Q: What surface does the binder cover? The target is a cupin from Pseudonocardia: MSFVKYTAEDASWMRFADRRIFLGDVVDASNSTSMGVGLAHFGAGESMPWTPSYDEAVVVLDGEFTVERGAERVTAGPGEIIWLRPGPEVVYRAGPEPVTLAFATHPVWTSTDETAAAASVLQPVALAEVEGANR

The starting design is a 76-residue minibinder: GKKKKKKKEKEKRNMEKFEQFASVLKEHFEKSQNLELAKFNIQKFTHKYPEVAAMPEFAAFLPKFYPEAKEALAAQ

Modelled complex:
């Protein structure tokens, strides 16, 4: 049985558009045919519209993170978990402070049509850029 | 020596990473038949693992998978 520890340095980081939103996969379509796992960083006040066609668990590590869908709204702080089912567009939103979180999806989110549609605005970046934008 | 042993260990790790990537990417493409997803995941991988992407095995793999991916990679 094999265990693997991942850190932010192991992640494949991408920036969403020109926003201070960074998604760092450690388990993705390069090493998994089932679930995905990653880290994310949202700059203070940043938001990202997204239509998940997968189940997602979010574990907030720092800051406050809100998910909005229609009339539904949930805010989580450090140590709290948000579970999203597949469905219509949500907006992911950081509060007034930067957010760090871990996420898991099923299936891997980079294997979905939403990723194909967003490919032109998801740009690979180095970890140093992620750390430099942490505000 | 130490330099030769360290180089051999790195080459082994790179080969394992390549083999895993090639197998997993092929499975995803067989399911999706989506070229844009394949291009996205290849570009993401080459950015993260440039030493693996530089291997002759990687270049030989791309035409078997999709000729356009080879051209996109060469344009970087």
């Amino acid at each position: 049985m094999s265990f693997v520890k991942y850190t932010a340095e192991d992640a494949s980081w991408m920036r969403f558009a020109d926003r201070r939103i960074f998604l760092g996969d450690v388990v993705d379509a390069s090493n998994s045919t089932s679930m995905g796992v990653g880290l994310a960083h949202f700059g203070a006040g940043e938001s990202m519209p997204w239509t998940p066609s997968y189940d997602e668990a979010v574990v907030v590590l720092d800051g406050e993170f809100t998910v909005e869908r229609g009339a539904e709204r949930v805010t989580a702080g450090p140590g709290e978990i948000i579970w999203l089912r597949p469905g219509p567009e949500v907006v992911y939103r950081a509060g007034p402070e930067p957010v760090t979180l871990a996420f898991a999806t099923h299936p891997v989110w980079t294997s979905t049509d939403e990723t194909a549609a967003a490919a032109s605005v998801l740009q690979p970046v180095a970890l140093a850029e992620v750390e430099g934008a942490n505000r | 020596g130490k330099k030769k042993k360290k180089k051999k260990e790195k080459e082994k790790r790179n080969m394992e990473k390549f083999e895993q990537f090639a197998s997993v990417l092929k499975e995803h493409f067989e399911k999706s038949q989506n070229l844009e997803l394949a291009k996205f995941n290849i570009q993401k991988f080459t950015h993260k693992y440039p030493e693996v992407a530089a291997m002759p095995e990687f270049a030989a793999f791309l035409p078997k998978f999709y000729p356009e991916a080879k051209e996109a990679l060469a344009a970087q």

A: Its first helix lies along the target's loop from Ala29 to Thr33. Its second crosses a largely nonpolar patch around target Met14, Ala119 and Leu122, and passes the acidic pair Asp25 and Asp28. All structures and binding outcomes here come from computation, not from experiment.

Q: How does the binder take p.Phe21Tyr/p.Phe45Leu? Phe21 rests on target Ser30, which Phe45 only grazes.

A: Computed binding goes down, so the starting design remains the current lead. Both replacements keep similar contacts with Ser30, but binder Gln20 and Val24 lose some of theirs with the loop. The first helix may sit less snugly.

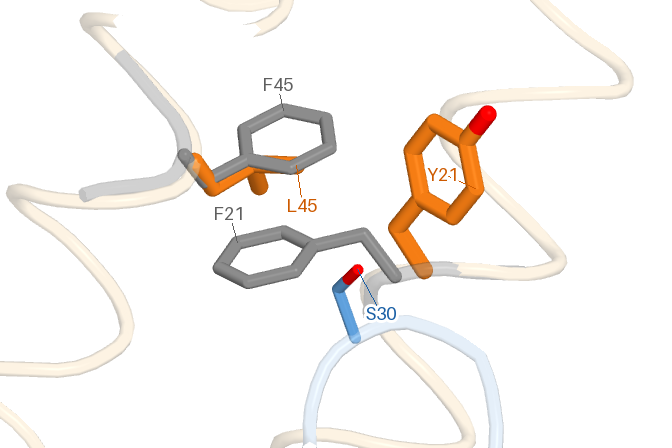
Binder p.Phe21Tyr/p.Phe45Leu beside target Ser30, with old side chains gray, new ones orange and target residues blue. In every panel, a dashed line is a polar contact in that particular model; a bond that most other predictions lack is treated as absent in the text.

Q: What about p.Glu27Asp/p.Phe40Leu/p.Lys44His? Glu27 touches target Thr33, Phe40 covers the nonpolar patch, and Lys44 forms salt bridges with target Asp25 and Asp28.

A: The predicted loss is large, and the mutant has no reliable placement. Leucine offers less surface than phenylalanine, and histidine is short and mostly uncharged, so both the packing and the salt bridges could suffer.

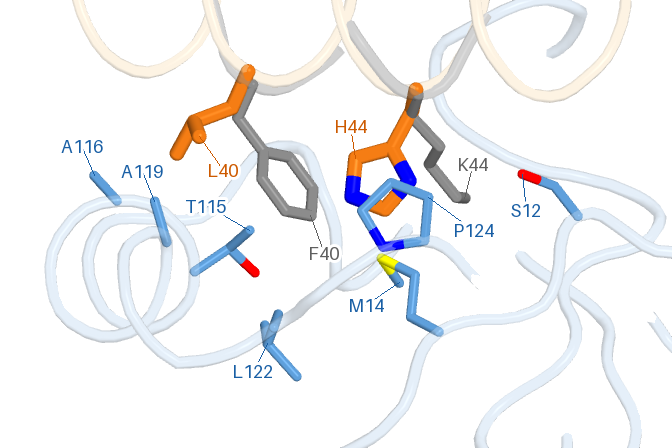
Binder p.Lys44His/p.Phe40Leu, overlaid on the lead's pose, near target Ser12, Met14 and Leu122.

Q: And p.Phe21Gln/p.Lys48Tyr? Phe21 meets target Ser30, while Lys48 hydrogen-bonds to the backbone of target Glu9 and Ala11.

A: It underperforms badly in silico, leaving the binding mode uncertain. Tyrosine lacks the charged amine that suits backbone carbonyls, and glutamine gives up an aromatic face. Either could matter.

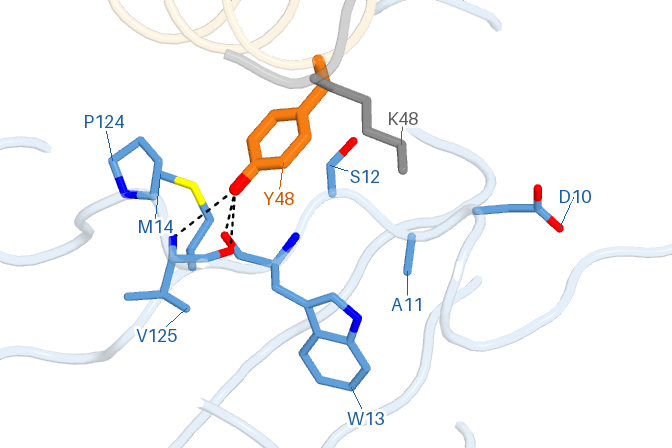
Binder p.Lys48Tyr near target Asp10, Ala11, Ser12 and Trp13.

Q: In p.Phe21Lys/p.Phe40Val, the rings against target Ser30 and the Met14 patch are both replaced. What happens?

A: Computed binding drops steeply, and no trustworthy complex emerges. Valine is probably too short to span the patch, though the new charge at binder position 21 may share the blame.

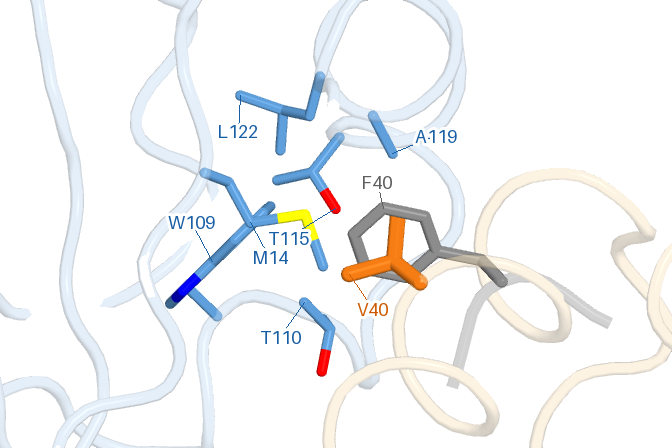
Binder p.Phe40Val among target Met14, Thr110, Thr115, Ala119 and Leu122.

Q: How does p.Gln20Glu/p.His47Phe fare? Gln20 touches target Asn31, and His47 lies on target Pro124 and Val125.

A: It brings a predicted gain and becomes the current lead. Glu20 keeps the Asn31 contact, while Phe47 extends to target Ala126. A nonpolar ring plausibly suits that stretch better than histidine, although the two mutations are not separated.

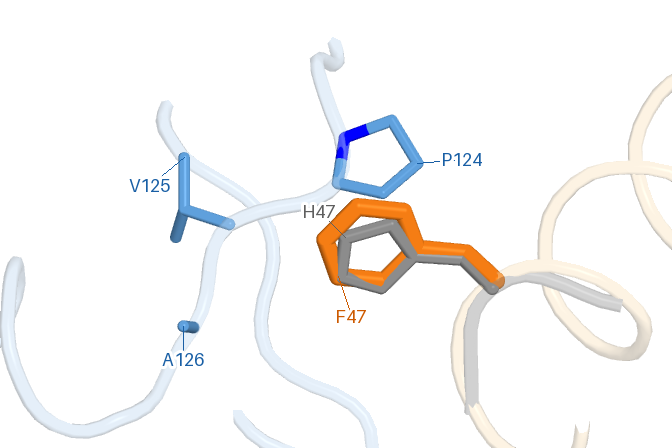
Binder p.His47Phe against target Pro124, Val125 and Ala126.

Q: What of p.Phe40Trp/p.Lys44Arg/p.Lys48Phe? The old residues hold the target's nonpolar patch, its aspartate pair and its backbone near Ala11, respectively.

A: This mutant falls far below the lead in silico. Arg44 preserves the salt bridges, but Trp40 misses target Leu122, and Phe48 trades the backbone hydrogen bonds for contact with target Trp13 and Pro124. Extra bulk seems a poor substitute for those interactions.

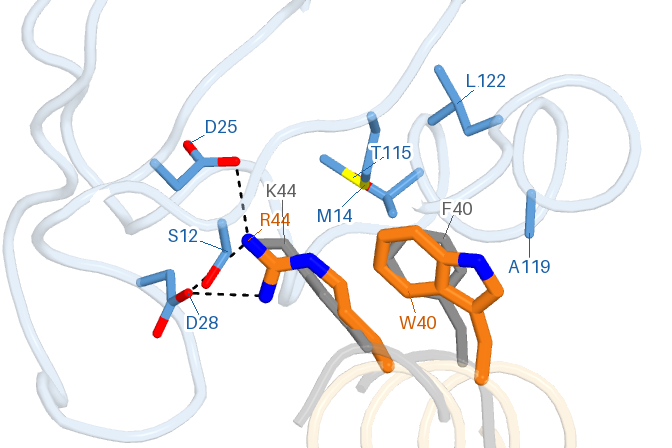
Binder p.Lys44Arg/p.Phe40Trp near target Met14, Asp25, Asp28 and Leu122.

Q: Consider p.Val24Asn/p.Thr46Ser. Val24 nestles along the target loop from Ala29 to Thr33, and Thr46 has no lasting contact.

A: Computed binding is about level, and the lead stands. Asn24 touches less of the loop but hydrogen-bonds to the backbone of target Ser30, perhaps an even trade. Ser46 stays clear of the target.

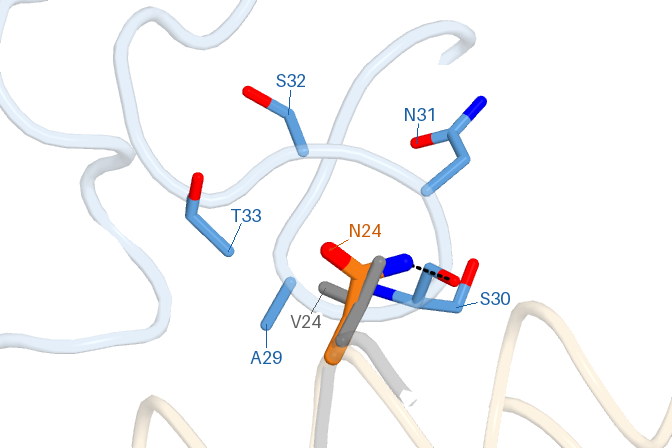
Binder p.Val24Asn along the target loop from Ala29 to Thr33.

Q: And p.Val24Glu/p.Phe47Lys, where Val24 meets that loop and Phe47 covers target Pro124 to Ala126?

A: A heavy predicted loss follows, with no dependable pose. Both sites receive a charge where an uncharged side chain was packed, and shedding water from those charges is probably costly.

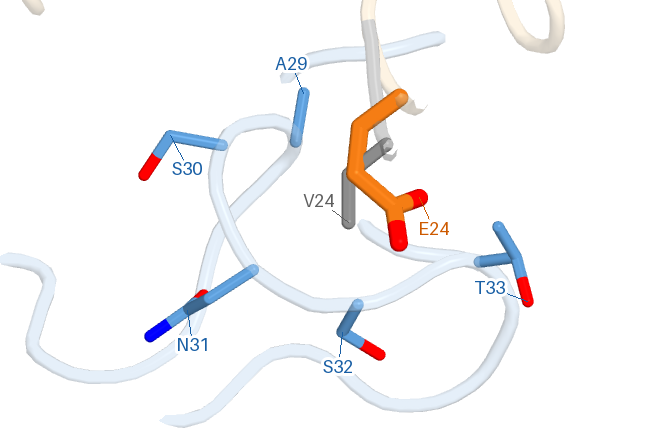
Binder p.Val24Glu beside target Ala29 to Thr33.

Q: What does p.Leu37Val/p.Lys44Arg/p.Lys48Arg do? Leu37 contacts target Ser111, Thr112, Thr115 and Ala116, and the lysines engage the target's aspartate pair and its backbone near Ala11.

A: Computed binding goes down sharply. The arginines keep most of the lysines' interactions, but Val37 loses Thr112 and Thr115, and binder Phe40 also leaves Thr115. Thinner packing is a likely cause, though the bulkier arginines may contribute.

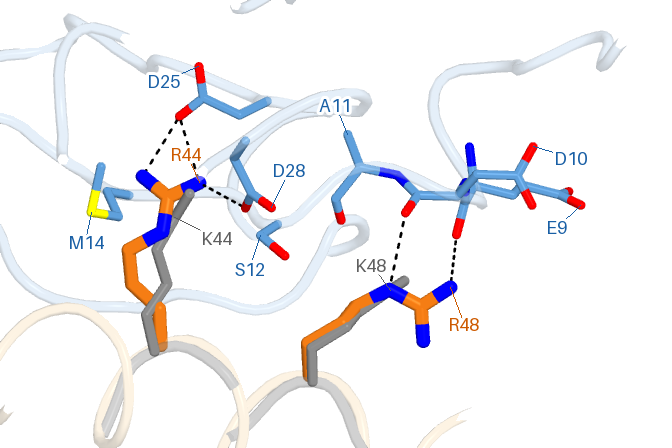
Binder p.Lys44Arg/p.Lys48Arg near target Glu9 to Ser12, Asp25 and Asp28.

Q: How about p.His28Asp/p.Lys44Phe? His28 hydrogen-bonds to the backbone of target Ser32 and touches target Ala29, Thr33 and Ser111. Lys44 pairs with the aspartates.

A: The mutant underperforms by a wide margin in silico and cannot be placed with confidence. Phenylalanine forms no salt bridges, and aspartate adds negative charge near an already acidic surface, so both are plausible causes.

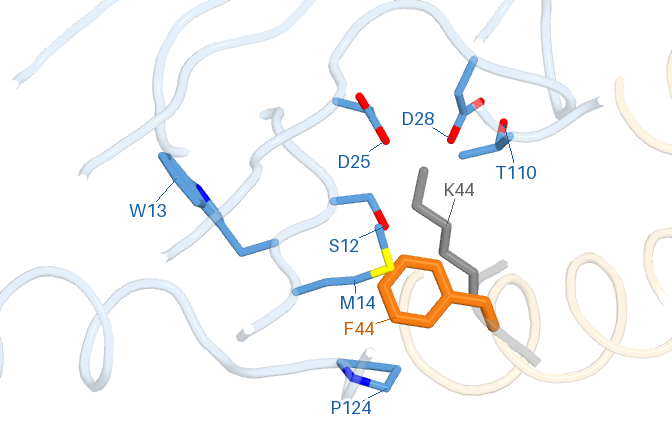
Binder p.Lys44Phe, overlaid on the lead's pose, near target Met14, Asp25 and Asp28.

Q: Take p.Glu20Tyr/p.Asn41Ser. Glu20 touches target Asn31, and Asn41 hydrogen-bonds to the backbone of target Thr110.

A: There is a large predicted loss. Tyr20 gains a hydrogen bond to the Asn31 backbone, but Ser41 loses the Thr110 bond, and binder Leu37 slips off target Thr112 and Thr115. Asparagine's longer reach may help seat the second helix.

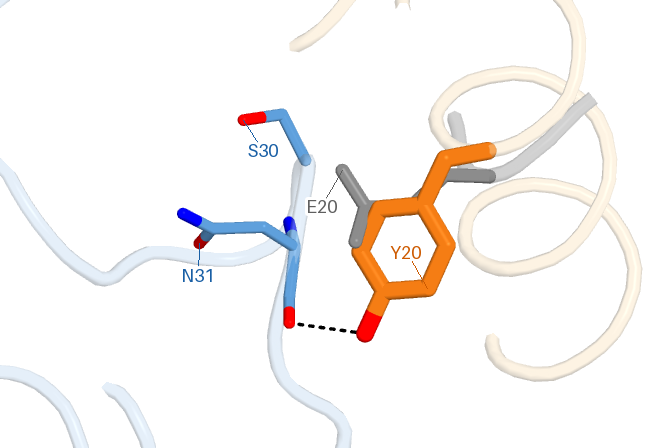
Binder p.Glu20Tyr beside target Ser30 and Asn31.

Q: What follows from p.Phe40Thr/p.Lys44Asn, replacing the ring on the target's nonpolar patch and the charge at its aspartate pair?

A: Computed binding falls a long way. Both new residues merely brush target Thr110, and the binder shifts, costing His28 its bond to target Ser32. New hydrogen bonds from binder Lys17 and Lys31 to the target loop apparently cannot compensate.

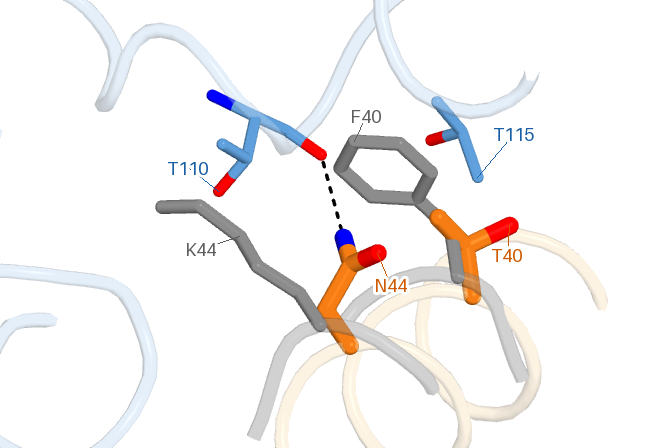
Binder p.Lys44Asn/p.Phe40Thr near target Thr110 and Thr115, with the old binder overlaid on the mutant's pose.

Q: And p.Leu37Gln/p.Phe40Asn? The old side chains share target Thr115, with Leu37 also on target Ala116 and Phe40 on target Met14 and Leu122.

A: It does much worse in silico, with no settled binding mode. Polar amides probably cannot replace the hydrophobic contact this patch offers.

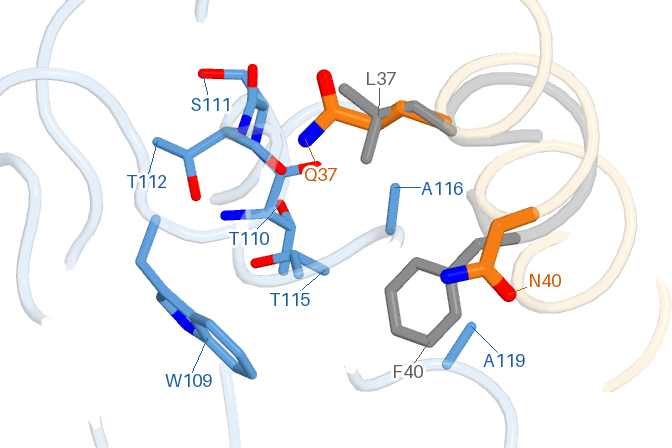
Binder p.Phe40Asn/p.Leu37Gln, overlaid on the lead's pose, near target Thr110, Thr115, Ala116 and Ala119.

Q: What about p.Glu20Asp/p.Phe45Tyr/p.Lys48Asp? Glu20 meets target Asn31, Phe45 skims target Ser30, and Lys48 bonds to the backbone of target Glu9 and Ala11.

A: The result is a predicted loss. Tyr45 settles against Ser30, but Asp20 leaves Asn31, and Asp48 swaps the backbone bonds for one to target Ser12. A carboxylate cannot donate to carbonyls and may be repelled by target Glu9 and Asp10.

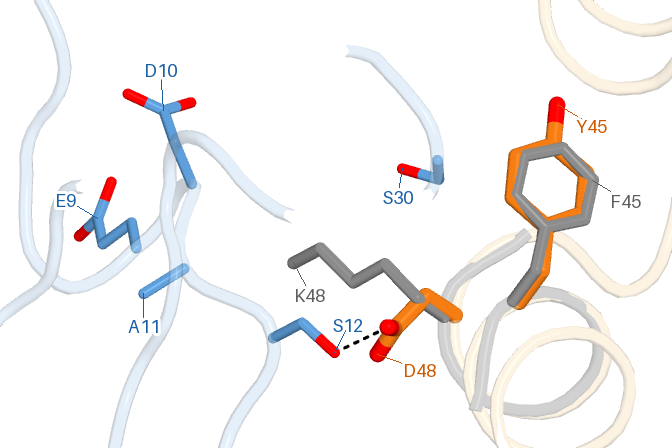
Binder p.Lys48Asp/p.Phe45Tyr near target Glu9 to Ser12 and Ser30.

Q: How does p.Val24Asn/p.Glu27Ile/p.Glu71Ala compare? Val24 lines the target loop, Glu27 touches target Thr33, and Glu71 makes no persistent contact.

A: It outperforms the current lead in silico and takes its place. Asn24 bonds to the backbone of target Ser30, Ile27 rests on Thr33, and binder His28 gains a bond to the backbone of target Ala29. Since Asn24 brought no gain alongside Ser46, isoleucine's nonpolar contact or the removal of negative charge may be what helps.

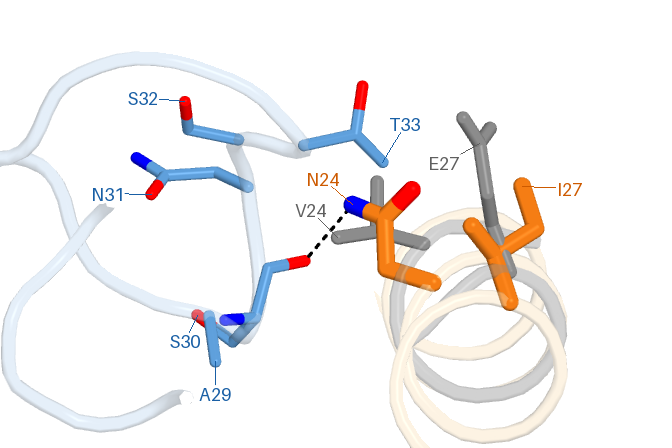
Binder p.Val24Asn/p.Glu27Ile along target Ala29 to Thr33.

Q: And p.Gln43His/p.Thr46Ser? In this lead Gln43 lies against target Pro124, while Thr46 is out of steady contact.

A: Computed binding hardly moves, so neither mutation is kept. His43 takes over the Pro124 contact and Ser46 adds none, which fits an unchanged result.

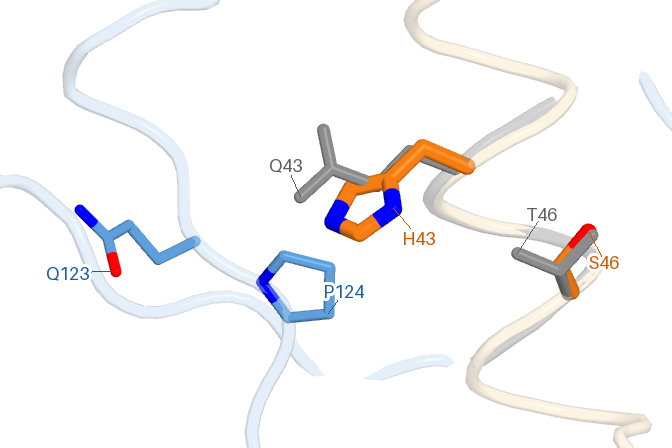
Binder p.Gln43His/p.Thr46Ser with target Gln123 and Pro124.

Q: What happens with p.Glu20Gln/p.Asn24Val/p.Gln43Arg? The old residues contact target Asn31, Ser30 and Pro124, respectively.

A: It ties in silico, and the lead is unchanged. Arg43 bonds to the backbone of target Ala119 and Leu122, and Val24 covers more of the loop. However, the bonds to the backbone of target Ser30 and Ala29 vanish, as does one from binder Asn34 to target Asp113. These changes may cancel.

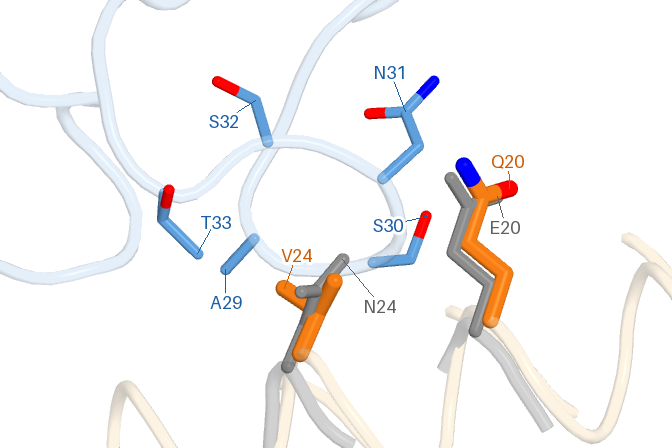
Binder p.Asn24Val/p.Glu20Gln beside target Ala29 to Thr33.

Q: Consider p.His28Asp/p.Gln43Arg/p.Lys44Arg. His28 bonds to the backbone of target Ala29 and Ser32, Gln43 touches target Pro124, and Lys44 engages target Ser12, Met14 and the aspartates.

A: The predicted loss is severe. Asp28 of the binder bonds only to target Ser111, abandoning the loop. Arg43 adds bonds to target Ala119 and Gln123, while Arg44 keeps the salt bridges but loses Ser12. Losing histidine is a likely cause, though every mutant carrying Arg44 also fares poorly.

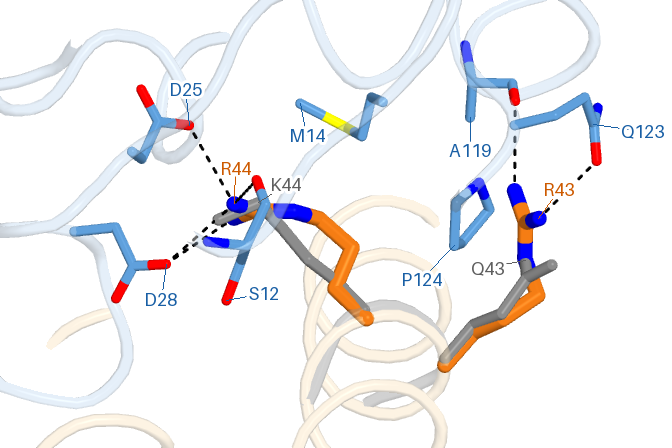
Binder p.Lys44Arg/p.Gln43Arg near target Asp25, Asp28, Ala119 and Gln123.

Q: How does p.Gln43His/p.Pro63Ala do? Gln43 sits on target Pro124, and Pro63, in the fourth helix, has no regular contact with the target.

A: Computed binding goes up, making this the current lead. His43 stays on Pro124 and binder Phe47 loses target Ala126, so the contacts do not explain the gain. His43 brought no gain alongside Ser46, which hints that alanine steadies the binder's own helix.

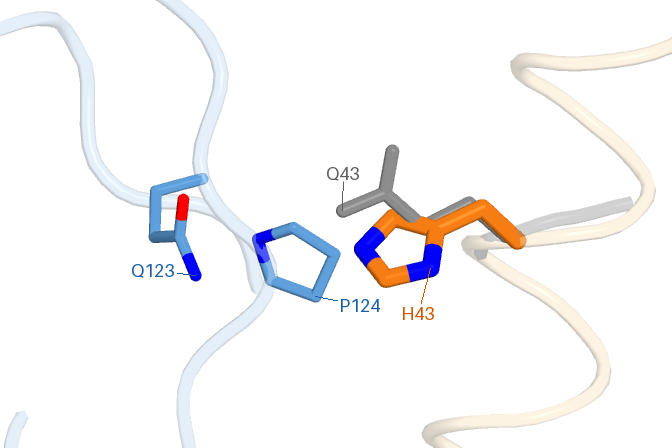
Binder p.Gln43His beside target Gln123 and Pro124.

Q: Which design comes out best overall?

A: The one carrying p.Gln20Glu/p.Val24Asn/p.Glu27Ile/p.Gln43His/p.His47Phe/p.Pro63Ala/p.Glu71Ala. It far outperforms the start in silico, and its interface is predicted with confidence. Its sequence is: GKKKKKKKEKEKRNMEKFEEFASNLKIHFEKSQNLELAKFNIHKFTFKYPEVAAMPEFAAFLAKFYPEAKAALAAQ

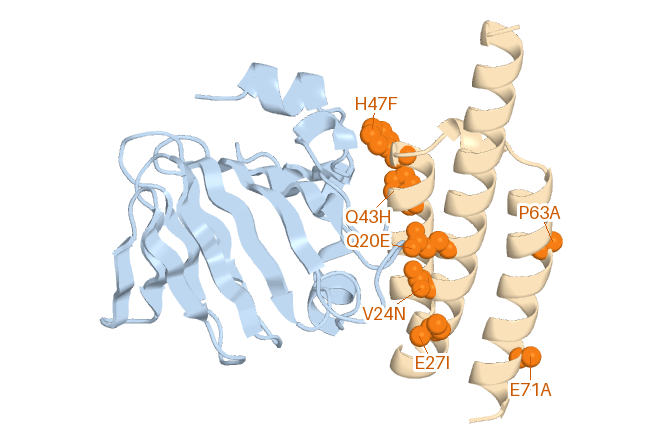
The whole final complex, with the target pale blue, the binder pale orange and side chains that differ from the start as orange spheres.

Q: What does this target want from a binder?

A: The predictions favor a hydrophobic center, with binder Leu37 and Phe40 filling the patch around target Met14, Thr115, Ala119 and Leu122. Around it they favor hydrogen-bond donors that reach their partners: Lys44 to the target's Asp25 and Asp28, Lys48 to its backbone from Glu9 to Ala11, Asn41 to its Thr110, and His28 to its Ala29 and Ser32.

At the edges, they favor binder Phe21 on target Ser30, Ile27 on target Thr33 and Phe47 on target Pro124 and Val125. Binder positions 20, 24 and 43 appear more tolerant, accepting glutamine or glutamate, valine or asparagine, and glutamine, histidine or arginine, respectively.

The predictions argue against smaller or polar side chains at binder positions 37 and 40, tryptophan at 40, acids at 24, 28 or 48, and replacing either lysine, even with arginine. Because the mutations come in combinations, each single preference remains an inference.